User: The target is a bacterial HD domain-containing protein.

Target sequence: MEELIQKLENFIREKNVEADHMLRTGSWLKQLSQKSDDTFYIAAICHDIERCFPLRDGEVKPAKTGDDQLDGEYLTWHGKRSAEFTEQLLRKHGFDNEKEIEKIKTLIAEHDLGGTAERDLMRDADSISLLENNIPVFIKEGRDENELKEKVISEFKRLSSEKARGFAKPFYEKLFKELSHS

Starting minibinder: VTLEELMRAYDILEQAYRNFSAAERDARSGSPEAQERLKKAKEEYEKARSEFLKALEEYWKSQ

Predicted structure:
Amino acid sequence: MEELIQKLENFIREKNVEADHMLRTGSWLKQLSQKSDDTFYIAAICHDIERCFPLRDGEVKPAKTGDDQLDGEYLTWHGKRSAEFTEQLLRKHGFDNEKEIEKIKTLIAEHDLGGTAERDLMRDADSISLLENNIPVFIKEGRDENELKEKVISEFKRLSSEKARGFAKPFYEKLFKELSHS
Amino acid sequence: VTLEELMRAYDILEQAYRNFSAAERDARSGSPEAQERLKKAKEEYEKARSEFLKALEEYWKSQ
């Protein structure tokens, strides 16, 4: 299992401009849950893996319509695509435990939904890392300020536990200062 | 505007968006009644979004 995880982490570092976000999601997930196992960690670091792959023949990326948390069609497509590519990577590296593969795929496919303990864990880890790593990049890219402020609020609001909010608070406060002068 | 008030405004926006999305799916039937519900749902969504953005601006300025 350790060797498989190292190979996945190396792939992510090599292929993805957002590698920090994906890897930090795995780190936050481990800090949020002492009961999480390697399948949760794999799901967390791979949750956005589809962005490492070009569109396949006949694939159409759904259009986004504002804050992507409100866009169920996009989120469904994104989650499913990440789950499929993660399965391909797992099998490429000789991992063939069907129960664990299905668990990892489900965690990834549903990572934006919340509403169960497992979904909340994944979504909380994702949101903390997004506030830590993605929003600062989006600010530097000059994205629309109101969209960024909305994103900060929606990501902080969807956190499901006091522990998750505690981890997110320093990032939220830093972003609040940075966006207040724009 | 407090953070709690802003989050409640976001809840209203989220619900209005879900209602609008559902009305879009219903209107694919072409029924005049479904088209009228779509028009109303779109108007409510646009209102909720405008009110949220106003509250967001006030919240950020008050800090």

All structures and binding outcomes here are computed, not measured.

The first trial is R49Q, in the binder's second helix. The starting design, our template, has no reliable pose, so R49 has no known partner. Is this predicted to be an improvement?

Advisor: No, predicted binding is roughly equal. The variant has no reliable pose either, so this says little about the position. R49 stays.

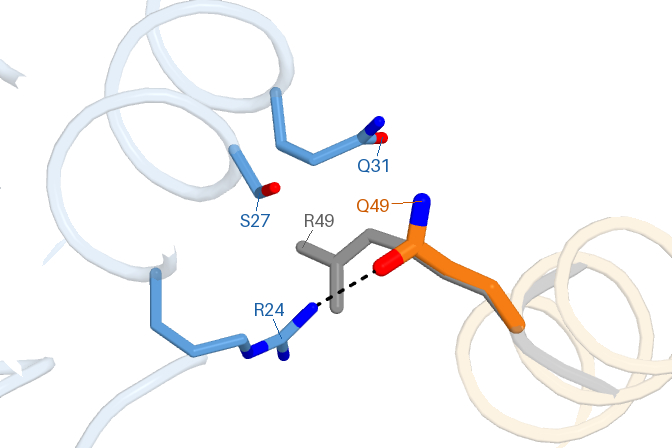
R49Q near target R24, S27 and Q31, with the old binder laid onto the new pose (old side chain gray, new orange, target residues blue). Dashes in these pictures mark polar contacts in a single prediction; the text follows the consensus of the predictions, so the two can differ.

User: M7, in the first helix, also has no known partner. How does M7F change affinity?

Advisor: It raises predicted affinity greatly. The binder now has a defined pose, with F7 against target I153 and K157. The ring probably anchors it by covering the isoleucine and the lysine's hydrocarbon stem. This becomes the template.

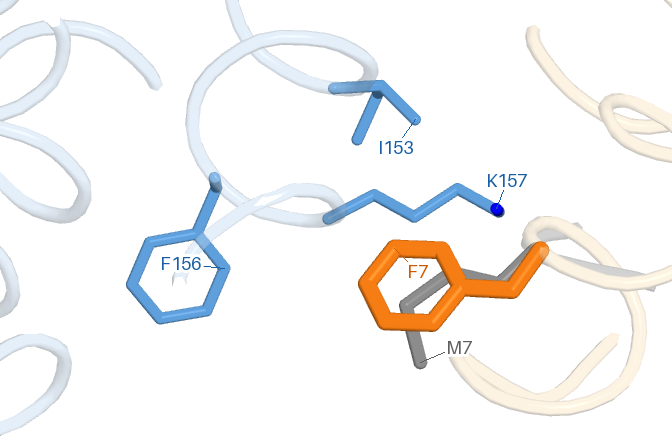
M7F with target I153, F156 and K157.

User: F52, in the second helix, rests against target E150. Is F52E stronger or weaker?

Advisor: Much weaker, the prediction says, and the pose becomes uncertain. The substitution removes a broad nonpolar surface and likely brings a negative charge beside E150. F52 is kept.

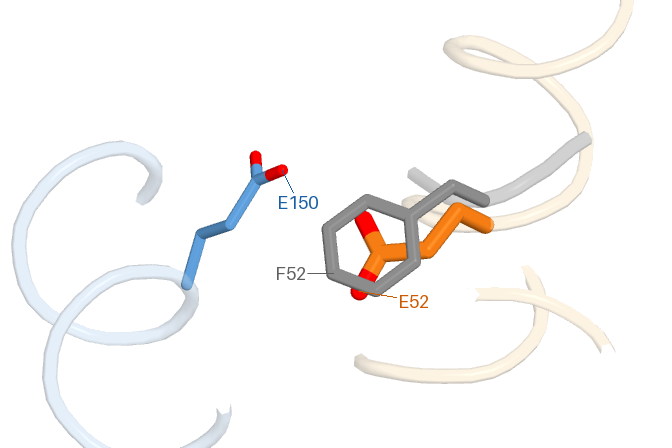
F52E with target E150.

User: Would ordering F7N, replacing the ring on target I153 and K157, give me a better binder?

Advisor: No, a far worse one is predicted. N7 still touches K157 but loses I153, and binder Y17 loses a hydrogen bond to target D71. A small polar amide seems a poor cover for this hydrophobic spot.

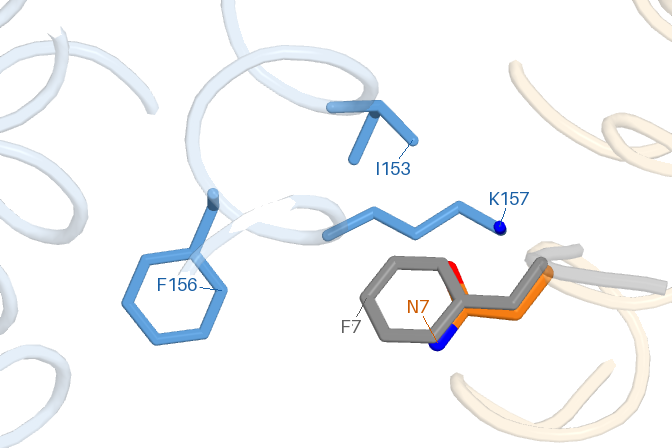
F7N with target I153, F156 and K157.

User: L56, in the second helix, lies against target K149. Would you expect L56E to help?

Advisor: No, it should hinder engagement severely, and no dependable pose remains. Glutamate might seem a natural partner for lysine, but leucine probably fits against the nonpolar stem, and the target's acidic E150 is nearby.

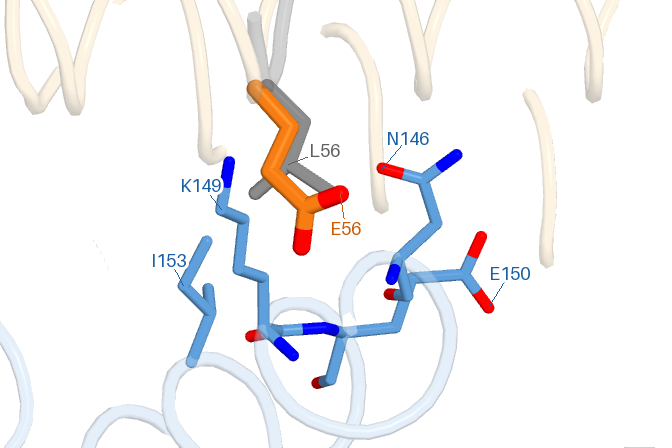
L56E with target N146, K149, E150 and I153.

User: In this template, R49 forms a salt bridge with target E150. Does R49V improve on it?

Advisor: No, it is a large predicted step backward, leaving the pose unresolved. Valine has neither the reach nor the charge to pair with E150. R49Q probably cost nothing earlier because there was no settled interface to disrupt.

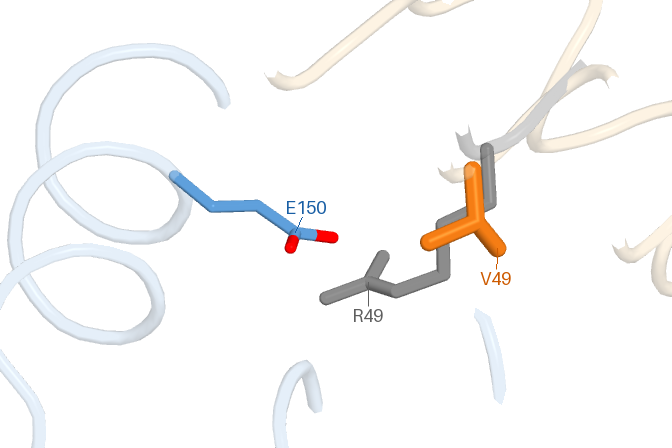
R49V with target E150, the variant laid onto the earlier design's pose.

User: Y10, in the first helix, hydrogen-bonds to target D67 and touches S154 and K157. What does Y10M do to affinity?

Advisor: It lowers predicted affinity sharply. The binder sits differently, with M10 against target I153, F156, K157 and Y172. Tyrosine's ring and hydroxyl may be what holds the original arrangement.

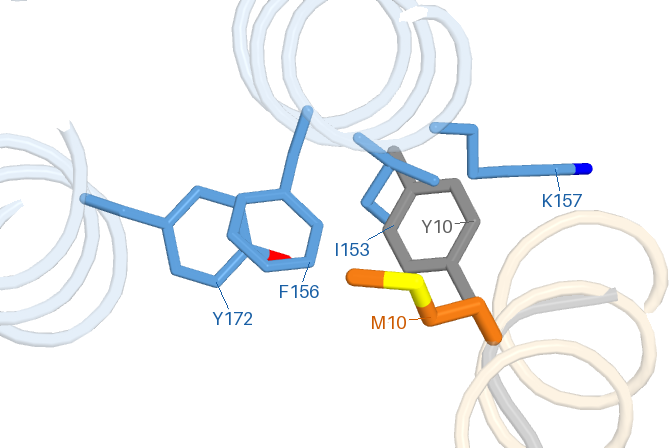
Y10M with target I153, F156, K157 and Y172, the old binder laid onto the new pose.

User: And Y10I, replacing that same tyrosine by target D67, S154 and K157: stronger or weaker?

Advisor: Far weaker in the prediction, with no trustworthy pose. Like methionine, isoleucine lacks both ring and hydroxyl, so hydrophobicity alone appears insufficient. Y10 stays.

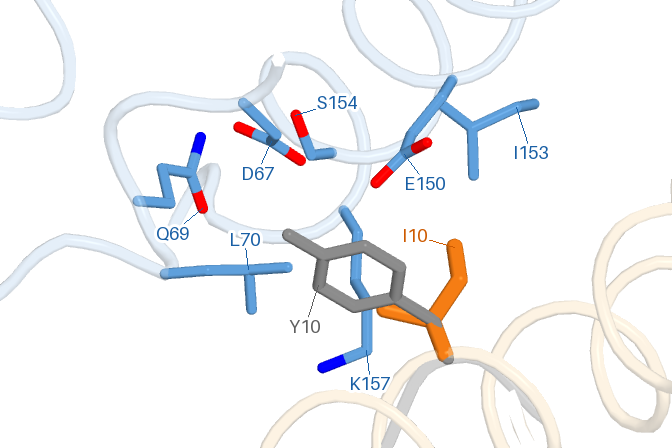
Y10I with target D67, Q69, L70, E150, I153, S154 and K157, the variant laid onto the earlier design's pose.

User: Q63, the binder's last residue, sits in a loop against target F176. Would Q63N be a better binder to order?

Advisor: Yes, it is predicted to be better. N63 keeps the amide on a shorter side chain and only grazes F176, so the contacts don't explain the gain. The template now carries M7F and Q63N.

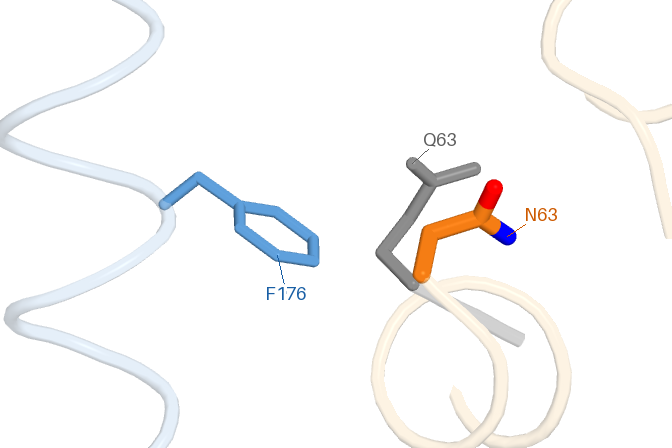
Q63N with target F176.

User: Y17, in the first helix, hydrogen-bonds to target T65 and touches L70. Should Y17H help engagement?

Advisor: No, modelled engagement seems unaffected. H17 touches target L70 and D71 and hydrogen-bonds to the L70 backbone. The T65 bond appears dispensable, and the template is unchanged.

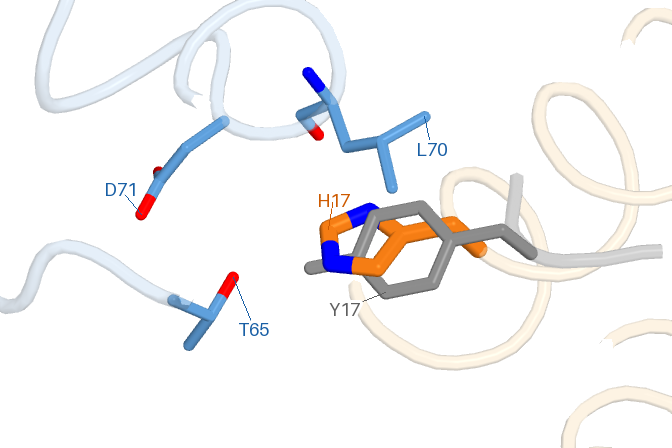
Y17H with target T65, L70 and D71.

User: E14, a helical turn earlier, also leans on target L70. Is E14S an improvement?

Advisor: No, the two are predicted to be roughly equal. Serine hardly reaches L70, suggesting that the glutamate's length and charge contribute little. E14 remains.

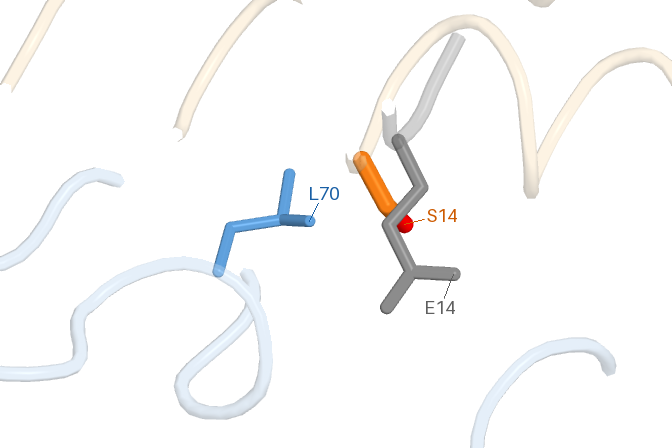
E14S with target L70.

User: How does Y17V affect affinity, given the tyrosine's contacts with target T65 and L70?

Advisor: It probably leaves predicted affinity unchanged. V17 touches L70 without any hydrogen bond. Tyrosine, histidine and valine all reach that leucine, which may be all this position needs. Y17 is retained.

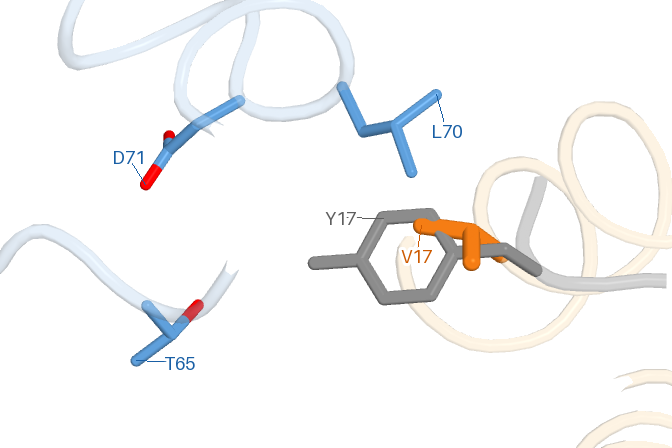
Y17V with target T65, L70 and D71.

User: L3, early in the first helix, meets target F156. Stronger or weaker with L3V?

Advisor: Weaker, by prediction. V3 makes no consistent contact with the target. Valine is still hydrophobic but is probably too short to reach F156, so L3 stays.

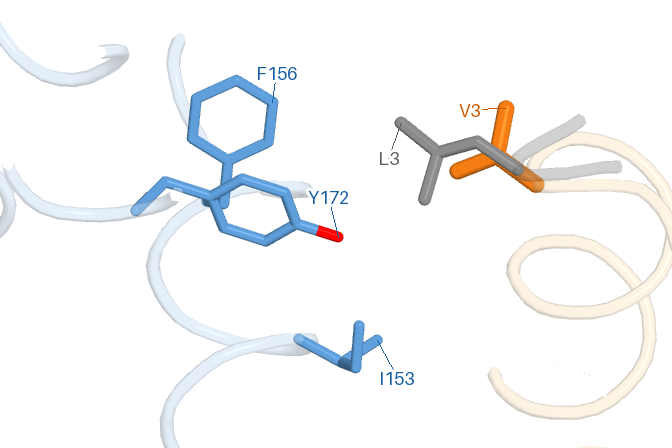
L3V with target I153, F156 and Y172.

User: Would ordering L56Y, replacing the leucine on target K149, get me a better binder?

Advisor: No, a worse one is expected. Y56 touches target K149, I153 and F176 and hydrogen-bonds to the F176 backbone, but the pose shifts. Binder F7 gains target F156, while binder Y10 gains I153 and a hydrogen bond to S154.

Meanwhile, binder Y17 and Y59 lose their hydrogen bonds to target T65 and Y172, and binder W60 leaves K149. The larger ring seems to win its contacts at the expense of the surrounding fit.

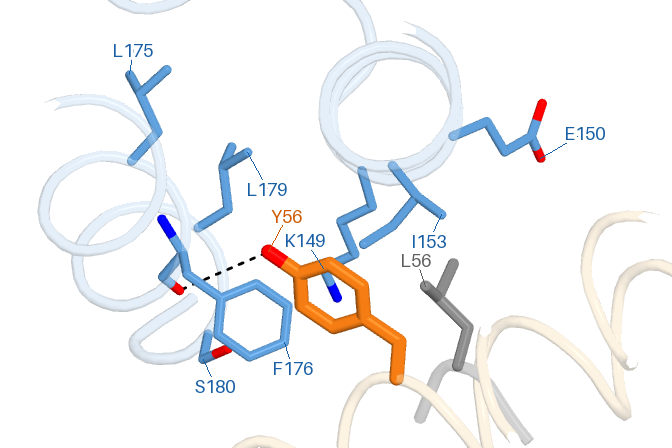
L56Y with target K149, E150, I153, L175, F176, L179 and S180.

User: Would you expect L56H to help at that same contact with target K149?

Advisor: No, it should hinder engagement greatly. H56 touches target K149 and F176. Binder Y10 gains target I153, binder L13 gains E150, and binder R49 forms a salt bridge with D144. However, binder Y59 loses its bond to Y172, and binder W60 loses both K149 and I153.

Glutamate, tyrosine and histidine all fare worse than leucine, suggesting that a compact, nonpolar side chain fits best. L56 stays.

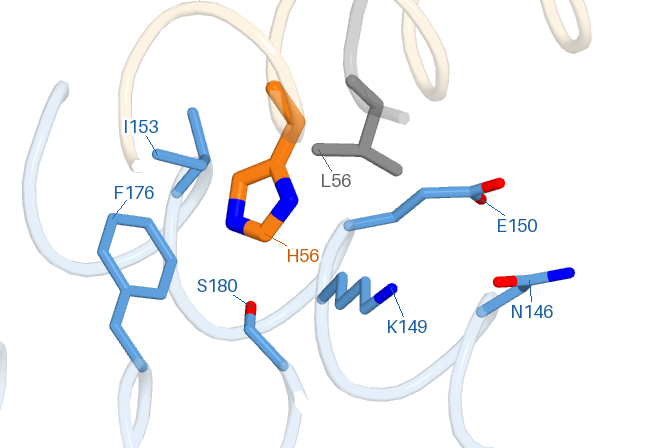
L56H with target N146, K149, E150, I153, F176 and S180.

User: With Q63N in the template, Y10 lies against target E150, S154 and K157. Is Y10M an improvement in this setting?

Advisor: No, it is a large predicted setback. The pose changes again, putting M10 against target I153, F156 and K157. Y10 shows no D67 hydrogen bond in this template, so the ring's shape probably matters in its own right.

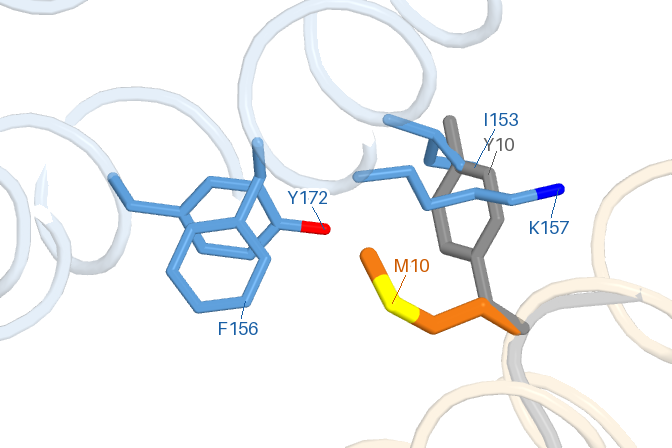
Y10M with target I153, F156 and K157, the old binder laid onto the new pose.

User: L53, in the second helix, just brushes target N146. How does L53M change affinity?

Advisor: It raises predicted affinity. M53 settles against N146, and binder L56 gains contact with target E150. The longer, more flexible side chain probably closes a gap. L53M joins the template.

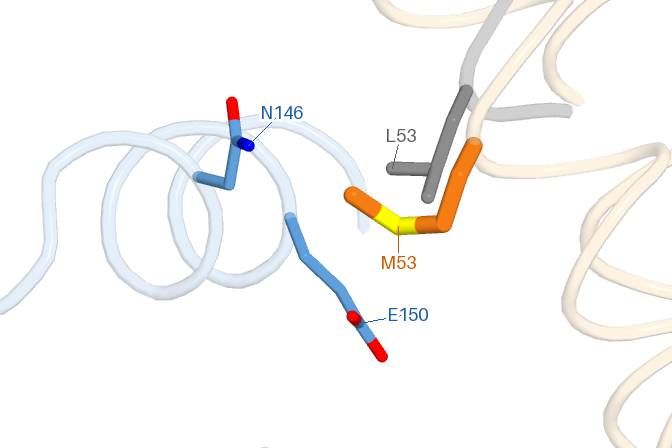
L53M with target N146 and E150.

User: L13, in the first helix, touches target L70. Is L13Y stronger or weaker?

Advisor: Neither; predicted binding is about equal. Y13 keeps L70 and adds contact and a hydrogen bond with target E150. But binder R49 loses its salt bridge to E150, and binder L56 loses touch with it too, so the changes may cancel. L13 stays.

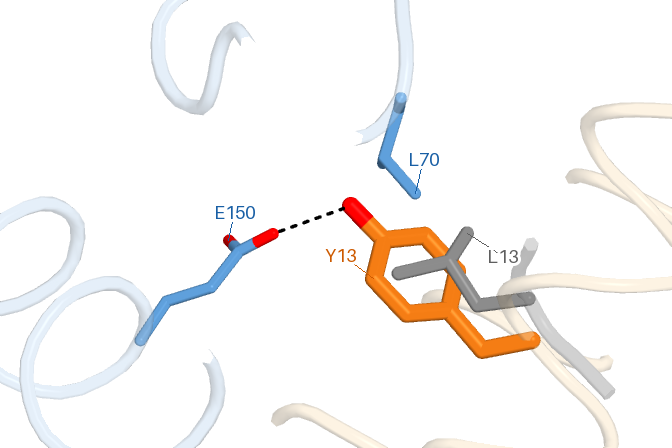
L13Y with target L70 and E150.

User: Which design is best overall, and what does this target want?

Advisor: The best carries M7F, Q63N and L53M. It has a confidently modelled interface and is predicted to bind far better than the start.

Final sequence: VTLEELFRAYDILEQAYRNFSAAERDARSGSPEAQERLKKAKEEYEKARSEFMKALEEYWKSN

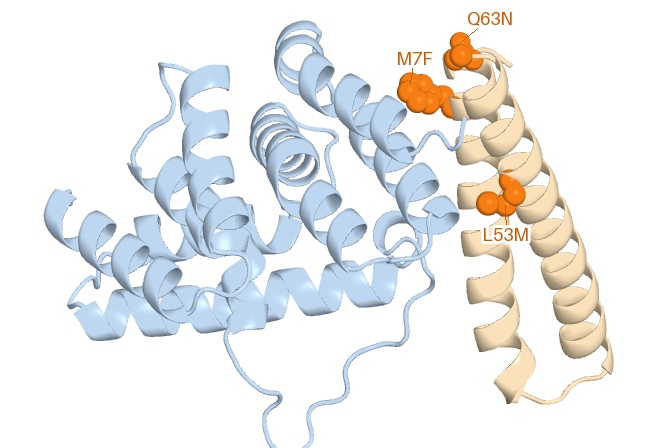
The whole final complex, with the target pale blue, the binder pale orange and side chains that differ from the start as orange spheres.

On the binder's first helix, the predictions favor an aromatic ring at 7 over target I153 and K157, tyrosine at 10 by D67, S154 and K157, and leucine's reach at 3 toward F156. Binder positions 13, 14 and 17, around target L70, tolerate the substitutions tried.

On the second helix, they favor arginine at 49 and phenylalanine at 52 against target E150, methionine at 53 on N146, and leucine at 56 on K149 and E150. Asparagine is preferred to glutamine at 63, for unclear reasons.

Binder W60 lies against target K149, I153, F176, L179 and S180, and binder Y59 hydrogen-bonds to Y172. Binder L6 touches target I153, and binder D11 pairs with K157. These positions are untested, so their importance is only inferred.

The predictions argue against shortening 3, putting a small polar residue at 7, removing the ring at 10, losing the arginine at 49, placing an acid at 52 or 56, or introducing a polar ring at 56. They favor new contacts that leave the neighboring ones intact.